# Mutating a nanobody against a bacterial ABM domain-containing protein

The target, a bacterial ABM domain-containing protein: MKWLEVIKLRSAGKDSPLLEELLLSIDKFNQRGLVEMKTFHHSALESDWSIHLHWESERPQQNGSSFGLRLAQAFKEFGLVDHSIWIEEEK

The starting nanobody, numbered sequentially like the target: QVQLQESGGGLVQAGGSLRLSCVASGRTISEDVVVWFRQAPGKERKFVAAITIKRISYAESVKGRFTISRDNAKNTVHLQMNSLKPEDTAVYYCHSFSWRLAEAYWGKGTQVTVSS

Predicted starting complex, target first:
């Protein structure tokens, strides 16, 4: 099934260069079932970033993938982290 | 357990050179994003240099004087610091992040003191 994992980050400001180097350095790698990973910065809020993980796998257990949960945890040192799972609506 | 260990700090006269090393154990960092920071007493931590698979970048204040490099055979990242100034005095930290593992680690820091 297809589902989206979203990690939103609002940076506290003091480690912005580290965060930028990390987000701009997203490299090609494979997690089983991860089809695509993209990083966005907010169009208006300079401190805000979003990472979208596009999955084709079985439904996640609770709260997200093991990879996504570790990624969200790793980013908590930079500021406020919001982690969410989205299921594609069929039309 | 993964550990990062910085070394090569010390006391040096202005205009001198030091070479810092960040050695990783417990994990290979050859594909990691590795960043050097420095922190002077009472100041916020400041970016110095970064090395990734794709690119190398430097803070403007160190361009042309500092060189970051990677030695994958020794699982080490180096920071060559030339033409040192008193303003470079700080504790230098390395940070390593793996996109493959979604894991981040900090070293404990090494003191660099540049006397005038």
């Amino acid at each position: 099934m297809k589902w989206l994992e979203v990690i939103k980050l609002r940076s506290a400001g003091k480690d912005s260069p580290l965060l930028e180097e990390l987000l701009l350095s997203i490299d090609k790698f494979n997690q089983r079932g991860l089809v695509e990973m993209k990083t966005f910065h907010h169009s208006a809020l300079e401190s805000d970033w979003s990472i979208h993980l596009h999955w084709e796998s079985e439904r996640p257990q609770q709260n997200g993938s093991s990879f996504g949960l570790r990624l969200a945890q790793a980013f908590k040192e930079f500021g406020l982290v919001d982690h969410s799972i989205w299921i594609e609506e069929e039309k | 357990q993964v550990q990062l260990q910085e070394s090569g700090g010390g006391l040096v006269q202005a205009g001198g050179s030091l070479r810092l090393s960040c050695v990783a154990s417990g994990r290979t960092i050859s594909e990691d994003v590795v960043v050097w920071f420095r922190q002077a007493p009472g100041k916020e931590r400041k970016f110095v240099a970064a090395i990734t698979i794709k690119r190398i970048s430097y803070a403007e204040s160190v361009k042309g004087r500092f060189t970051i490099s990677r030695d994958n055979a020794k699982n080490t990242v180096h920071l060559q610091m030339n033409s040192l100034k008193p303003e470079d005095t700080a504790v230098y930290y390395c940070h390593s992040f793996s996109w493959r593992l979604a894991e981040a680690y900090w070293g404990k820091g090494t003191q660099v003191t540049v006397s005038s």

All structures and binding outcomes here are computed predictions, and none has been measured.

## What does I53S do in CDR2?

Predicted affinity stays about the same. The binder's I53 has no stable contact with the target, whereas serine forms a hydrogen bond to target D27. Elsewhere, binder F47 loses touch with target E21, which may offset any gain. The starting design remains the parent, the best design so far and the basis for the next.

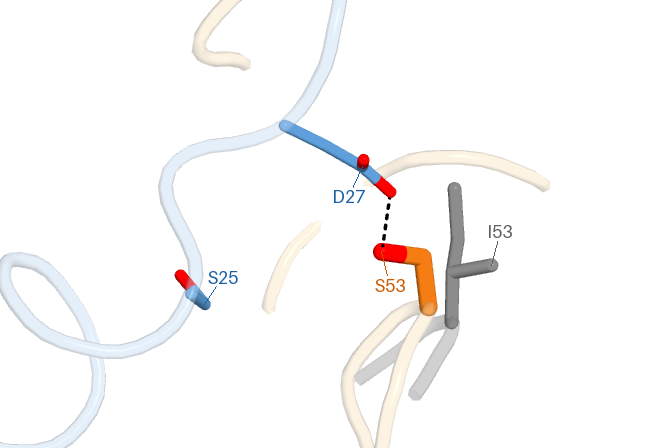
I53S near target S25 and D27, with the old side chain gray, the new one orange and target residues blue. These views use one predicted model apiece and draw its polar contacts as dashes; a bond that most other predictions lack is treated as absent in the text.

## How does H95L + A102H fare in CDR3?

This design is predicted to bind far more weakly. In the parent, H95 lies against target L18, and A102 nestles among target F67, R70 and L71. The mutant has no reliable modelled arrangement, so its contacts cannot be read. Histidine may be too big for alanine's space, but either mutation could be responsible, and neither is kept.

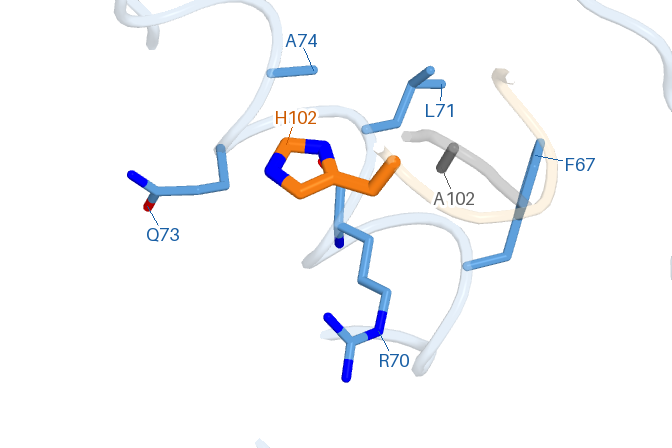
A102H beside target F67, R70, L71, Q73 and A74.

## What happens with V33L in CDR1?

Predicted affinity falls. Valine touches target L22, and the longer leucine also reaches target E21. However, the binder's F97 loses target L71 and F75, and its W99 loses target L23. The extra bulk may nudge CDR3 away from its hydrophobic partners, so valine stays.

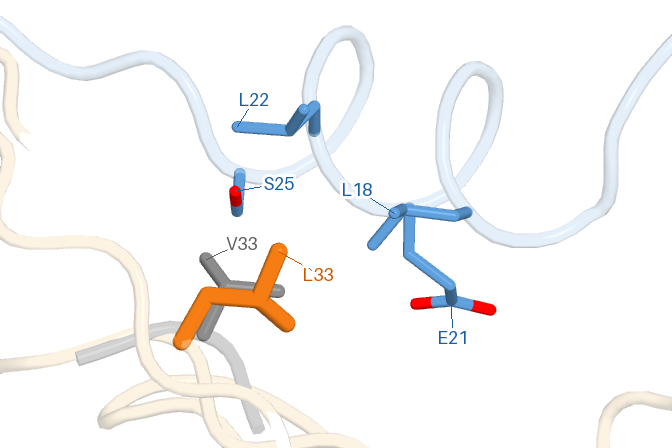
V33L with target L18, E21, L22 and S25.

## What does E31R change in CDR1?

The design is predicted to bind more tightly. The binder's E31 makes no lasting contact, while arginine lies along target D27 and forms a salt bridge with it. Replacing a negative charge with a positive one near this aspartate is the likely benefit. Nearby, binder T52 and K54 gain contacts with target S25, though CDR3 gives up a little. E31R joins the parent.

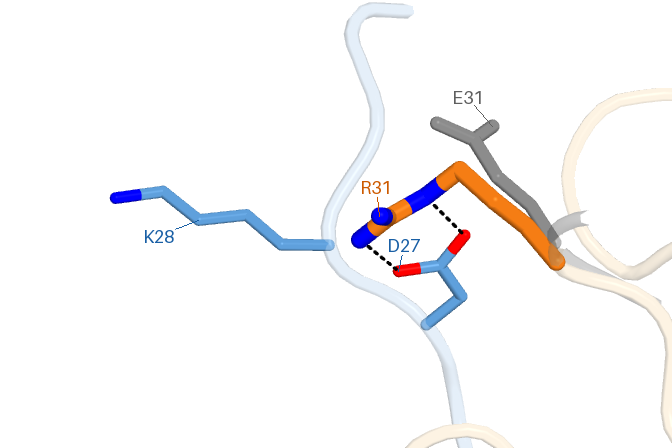
E31R next to target D27 and K28.

## How does S57R affect CDR2?

Predicted affinity hardly moves. Serine's hydrogen bond to target E21 gives way to arginine salt bridges with target E20 and E21. The charges match, and the contacts do not explain why no gain follows. The parent keeps its serine.

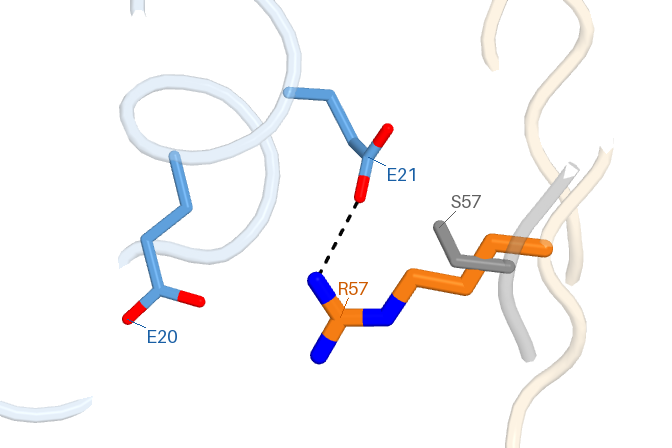
S57R facing target E20 and E21.

## What comes of R100I in CDR3?

Binding is predicted to weaken. The binder's R100 rests against target F29. Isoleucine loses that contact, although its backbone forms a hydrogen bond with target Q31, and binder T52 loses its bond to target S25. The shorter, branched side chain may cover the aromatic ring less well. The mutation is dropped.

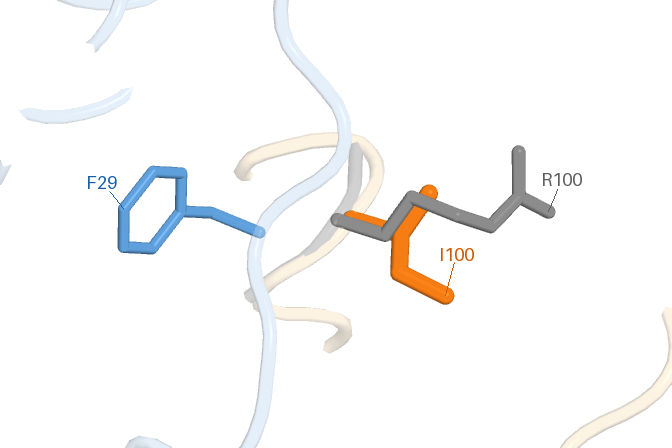
R100I near target F29.

## Does I53V matter in CDR2?

The prediction is essentially unchanged. In this parent I53 touches target D27, and valine does too. Some neighboring contacts with target S25 and D27 fade, but the R31 salt bridge from the binder survives. Isoleucine's extra carbon seems to matter little, and the parent stands.

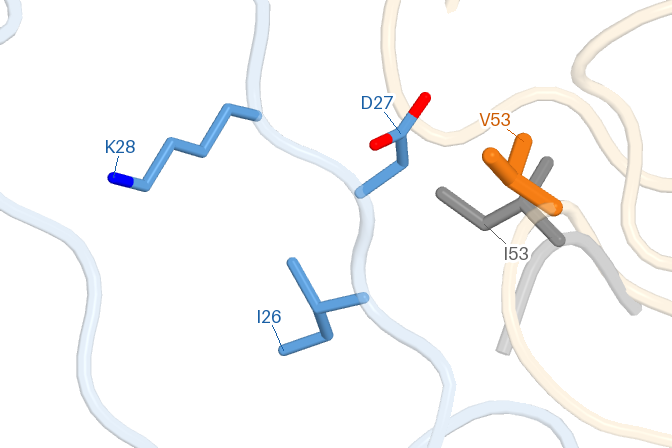
I53V alongside target I26, D27 and K28.

## What about R31L + R100H, in CDR1 and CDR3?

Predicted affinity drops. Leucine at binder position 31 has no stable partner, so the salt bridge to target D27 disappears. Histidine at 100 keeps arginine's contact with target F29 and adds a backbone hydrogen bond to target Q31. The lost charge pair is a plausible cause, though this design cannot separate the mutations. Both are discarded.

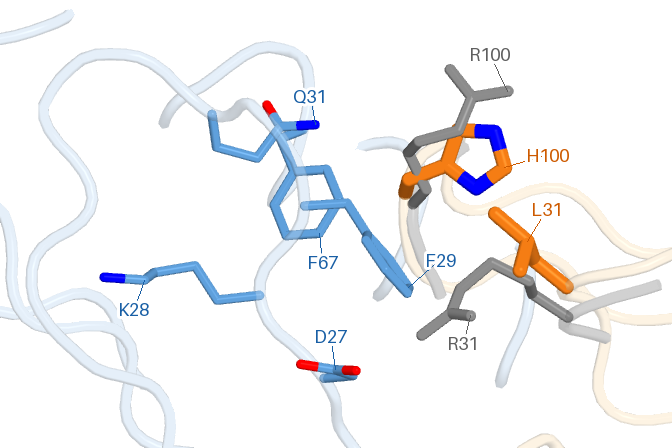
R31L + R100H with target D27, K28, F29, Q31 and F67.

## How does R55L + L101D play out, in CDR2 and CDR3?

The pair is predicted to bind much more weakly. The binder's R55 forms a salt bridge with target E21, whereas leucine only grazes target E21 and L24. Position 101 bonds to target R70 through its backbone, which aspartate does as well as leucine. That points toward R55L without clearing L101D, and the parent keeps both original residues.

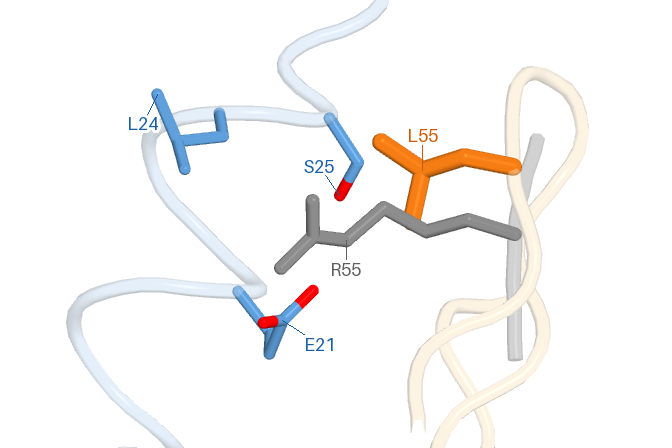
R55L near target E21, L24 and S25.

## What does A102Q do in CDR3?

This design is predicted to bind more weakly. Glutamine touches target R70 and forms a hydrogen bond to its backbone, but gives up alanine's contacts with target F67 and L71. The binder also shifts, with its V35 and F37 leaving target L18. A small side chain probably lets the loop sit closer to this helix, and alanine stays.

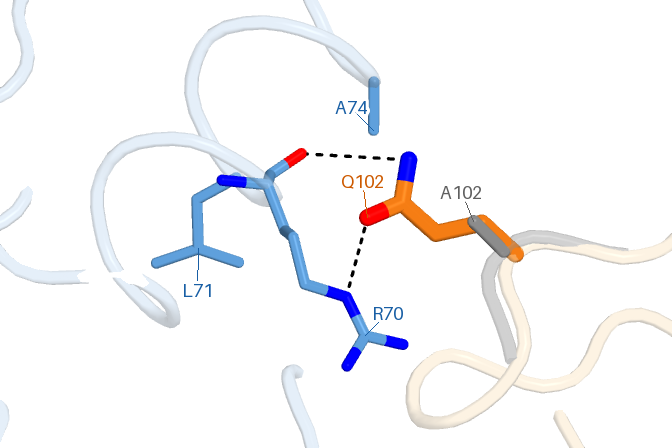
A102Q with target R70, L71 and A74, the old binder overlaid on the new pose.

## What follows from V33P + H95F, in CDR1 and CDR3?

Predicted affinity rises. The binder's H95 touches only target L18, while phenylalanine reaches target L18, L22 and F78, a hydrophobic patch that should suit a nonpolar ring. Proline at 33 keeps valine's contact with target L22 and trades E21 for S25. Fuller coverage of the patch is an appealing explanation, but neither mutation is tested alone. Both enter the parent.

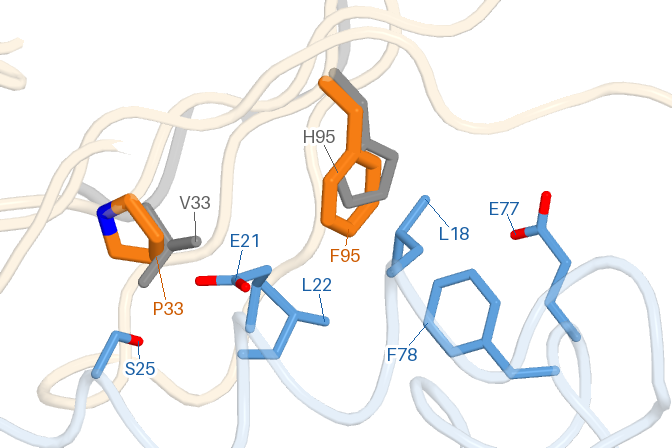
V33P + H95F against target L18, E21, L22, S25, E77 and F78.

## What is the effect of W99D in CDR3?

Predicted affinity falls steeply. The binder's W99 sits among target L22, L23, I26, F29, M37, I51, L71 and F75, with hydrogen bonds to the L22 backbone and to S25. With aspartate, no dependable complex emerges. A short, charged side chain would leave this greasy pocket unfilled and be costly to bury. Tryptophan stays.

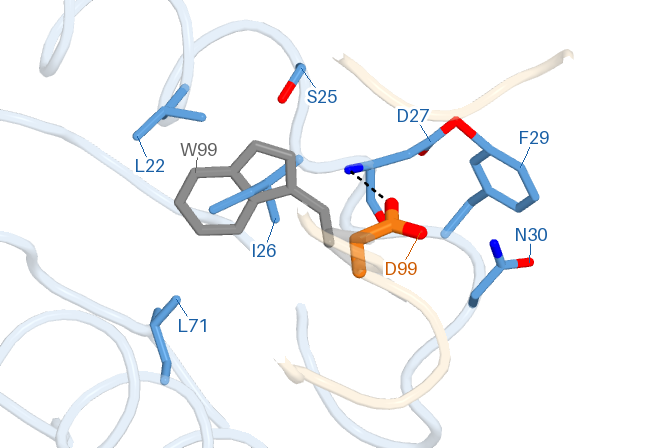
W99D with target L22, S25, I26, D27, F29, N30 and L71.

## How does R100W compare in CDR3?

It is predicted to bind about as tightly as the parent. Like arginine, tryptophan lies against target F29, and it adds a contact with target N30 and a backbone hydrogen bond to target Q31. Positive charge therefore seems dispensable here, perhaps because either large side chain can cover F29. Arginine is retained.

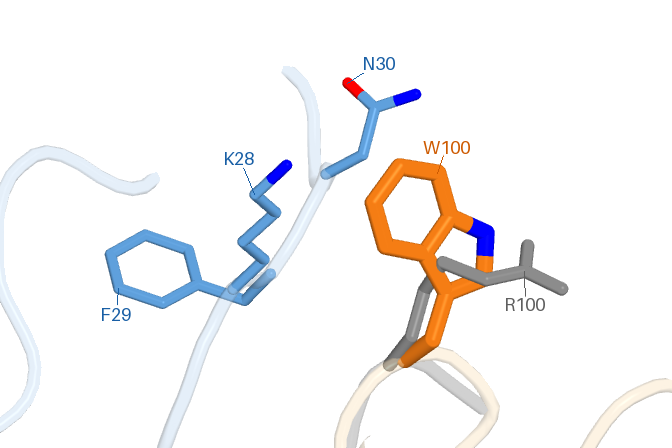
R100W beside target K28, F29 and N30.

## What does R55L do on its own?

Binding is predicted to be far weaker. Leucine merely brushes target E21, where the binder's arginine forms a salt bridge. In this parent, R55L is enough for a large loss without L101D, which suggests that the charge pair is central to the interface. R55 stays.

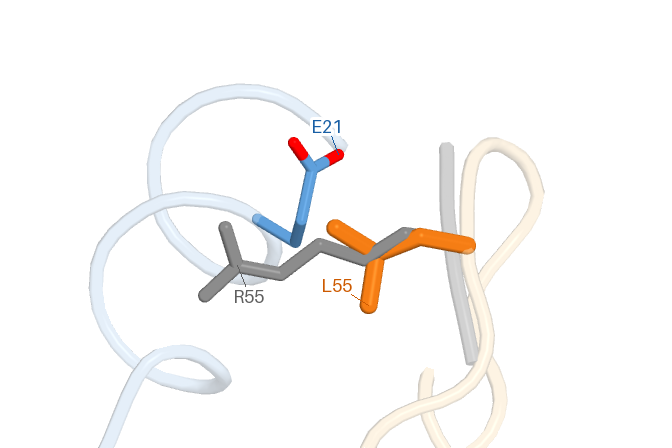
R55L near target E21, the old binder overlaid on the new pose.

## Where does T52N + I53S lead in CDR2?

Predicted affinity declines. Asparagine keeps threonine's contact with target S25 and adds hydrogen bonds to target E21, including its backbone. Serine only skims target S25 and D27, loosening isoleucine's hold on D27. I53S made little difference in the starting design, so suspicion falls on T52N, but the parent has changed since then. The new hydrogen bonds bring no net benefit, and the pair is set aside.

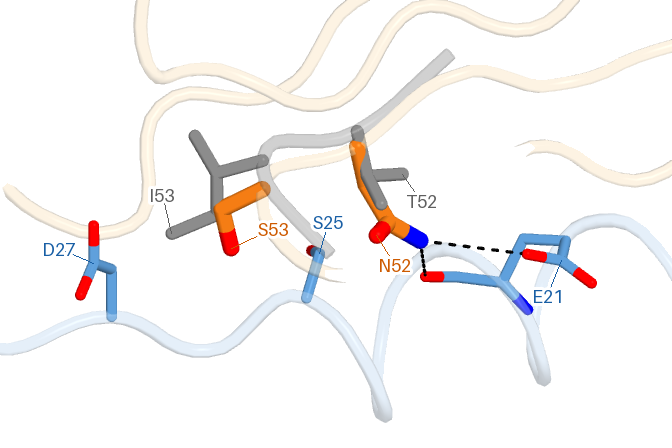
T52N + I53S with target E21, S25 and D27.

## What does I53H bring to CDR2?

Predicted affinity holds level. Histidine preserves isoleucine's contact with target D27, and also touches target S25 and forms a hydrogen bond to its backbone. With serine, valine and histidine each making little difference alone, this binder position looks tolerant. The parent is unchanged.

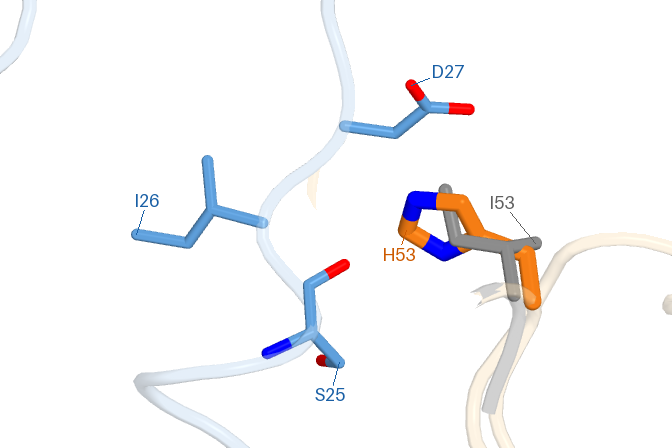
I53H next to target S25, I26 and D27.

## What happens with W99F in CDR3?

The design is predicted to bind much more weakly. Phenylalanine touches only target S25 and I26, losing tryptophan's hydrogen bonds and its reach to residues such as target L23, M37, L71 and F75. An aromatic ring alone seems insufficient: the pocket probably needs tryptophan's larger double ring, and perhaps its NH donor. W99 remains.

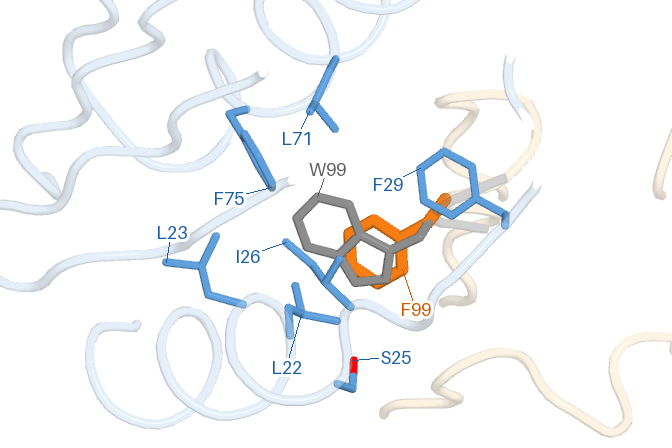
W99F with target L22, L23, S25, I26, F29, L71 and F75.

## How does F97S + R100F turn out in CDR3?

Predicted affinity drops sharply. In the parent, F97 presses against target L22 and L71, and R100 against target F29. The mutant yields no trustworthy pose. Since position 100 accepts aromatic tryptophan, replacing the hydrophobic F97 with a small polar serine is the likelier cause, though it is not isolated. Neither mutation is kept.

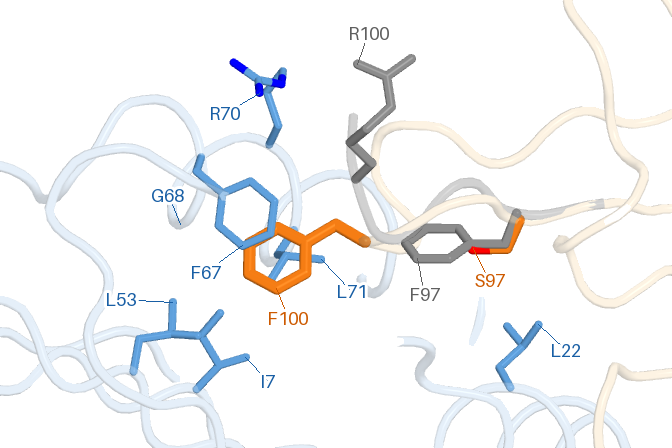
F97S + R100F with target I7, L22, L53, F67, G68, R70 and L71, the variant overlaid on the parent's pose.

## What does S57R do alongside P33 and F95?

This design is predicted to bind more tightly. As before, arginine replaces serine's hydrogen bond to target E21 with salt bridges to target E20 and E21, and now it also lies against target P17. The same mutation was neutral before V33P + H95F, so the binder may now sit in a way that suits arginine better, though the contacts do not settle this. S57R is carried forward.

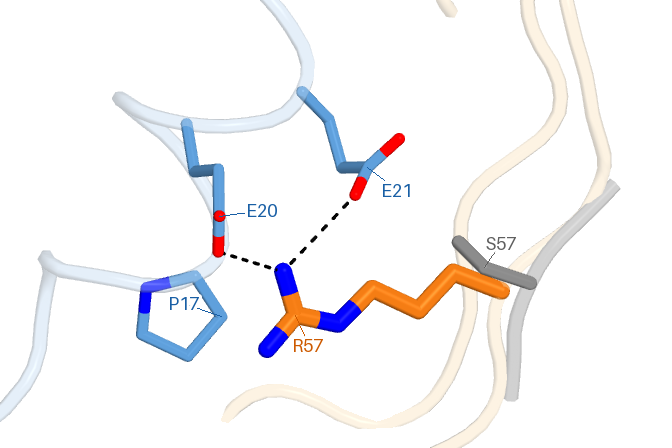
S57R with target P17, E20 and E21.

## The best design

The best design carries E31R + V33P + H95F + S57R. Its modelled interface is confident, and it is predicted to bind far more tightly than the starting nanobody.

Its sequence: QVQLQESGGGLVQAGGSLRLSCVASGRTISRDPVVWFRQAPGKERKFVAAITIKRIRYAESVKGRFTISRDNAKNTVHLQMNSLKPEDTAVYYCFSFSWRLAEAYWGKGTQVTVSS

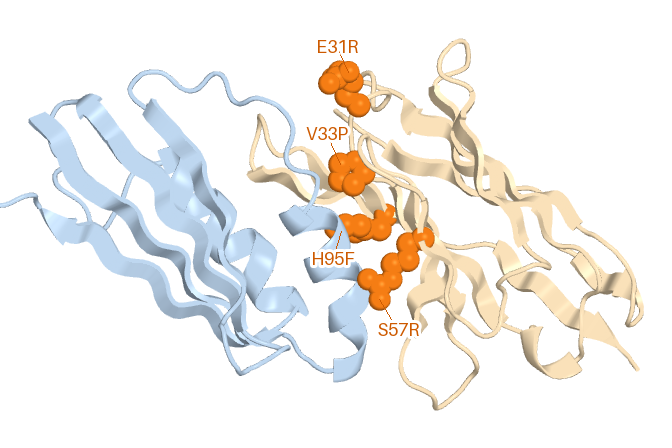
The final complex, with the target pale blue, the binder pale orange and side chains that differ from the start shown as orange spheres.

## What this target wants from a binder

The predictions favor a hydrophobic center supplied by CDR3. Binder W99 fills the pocket lined by target L22, L23, I26, M37, I51, L71 and F75, and neither aspartate nor phenylalanine can stand in for it. Binder F97 covers target L22, L71 and F75, while F95, favored together with P33, covers target L18, L22 and F78. Alanine suits binder position 102, close against target F67, R70 and L71.

Around that center, the predictions favor arginines facing the target's acidic residues: binder R55 with E21, R31 with D27 and, in the final setting, R57 with E20 and E21. Binder position 53 is flexible in what it accepts, and position 100 takes arginine or tryptophan better than isoleucine.

They disfavor shrinking W99, removing the charge at binder position 55, and adding bulk such as leucine at 33 or glutamine at 102. An extra hydrogen bond is not by itself a reason to expect tighter binding, especially when hydrophobic contact is lost to make it.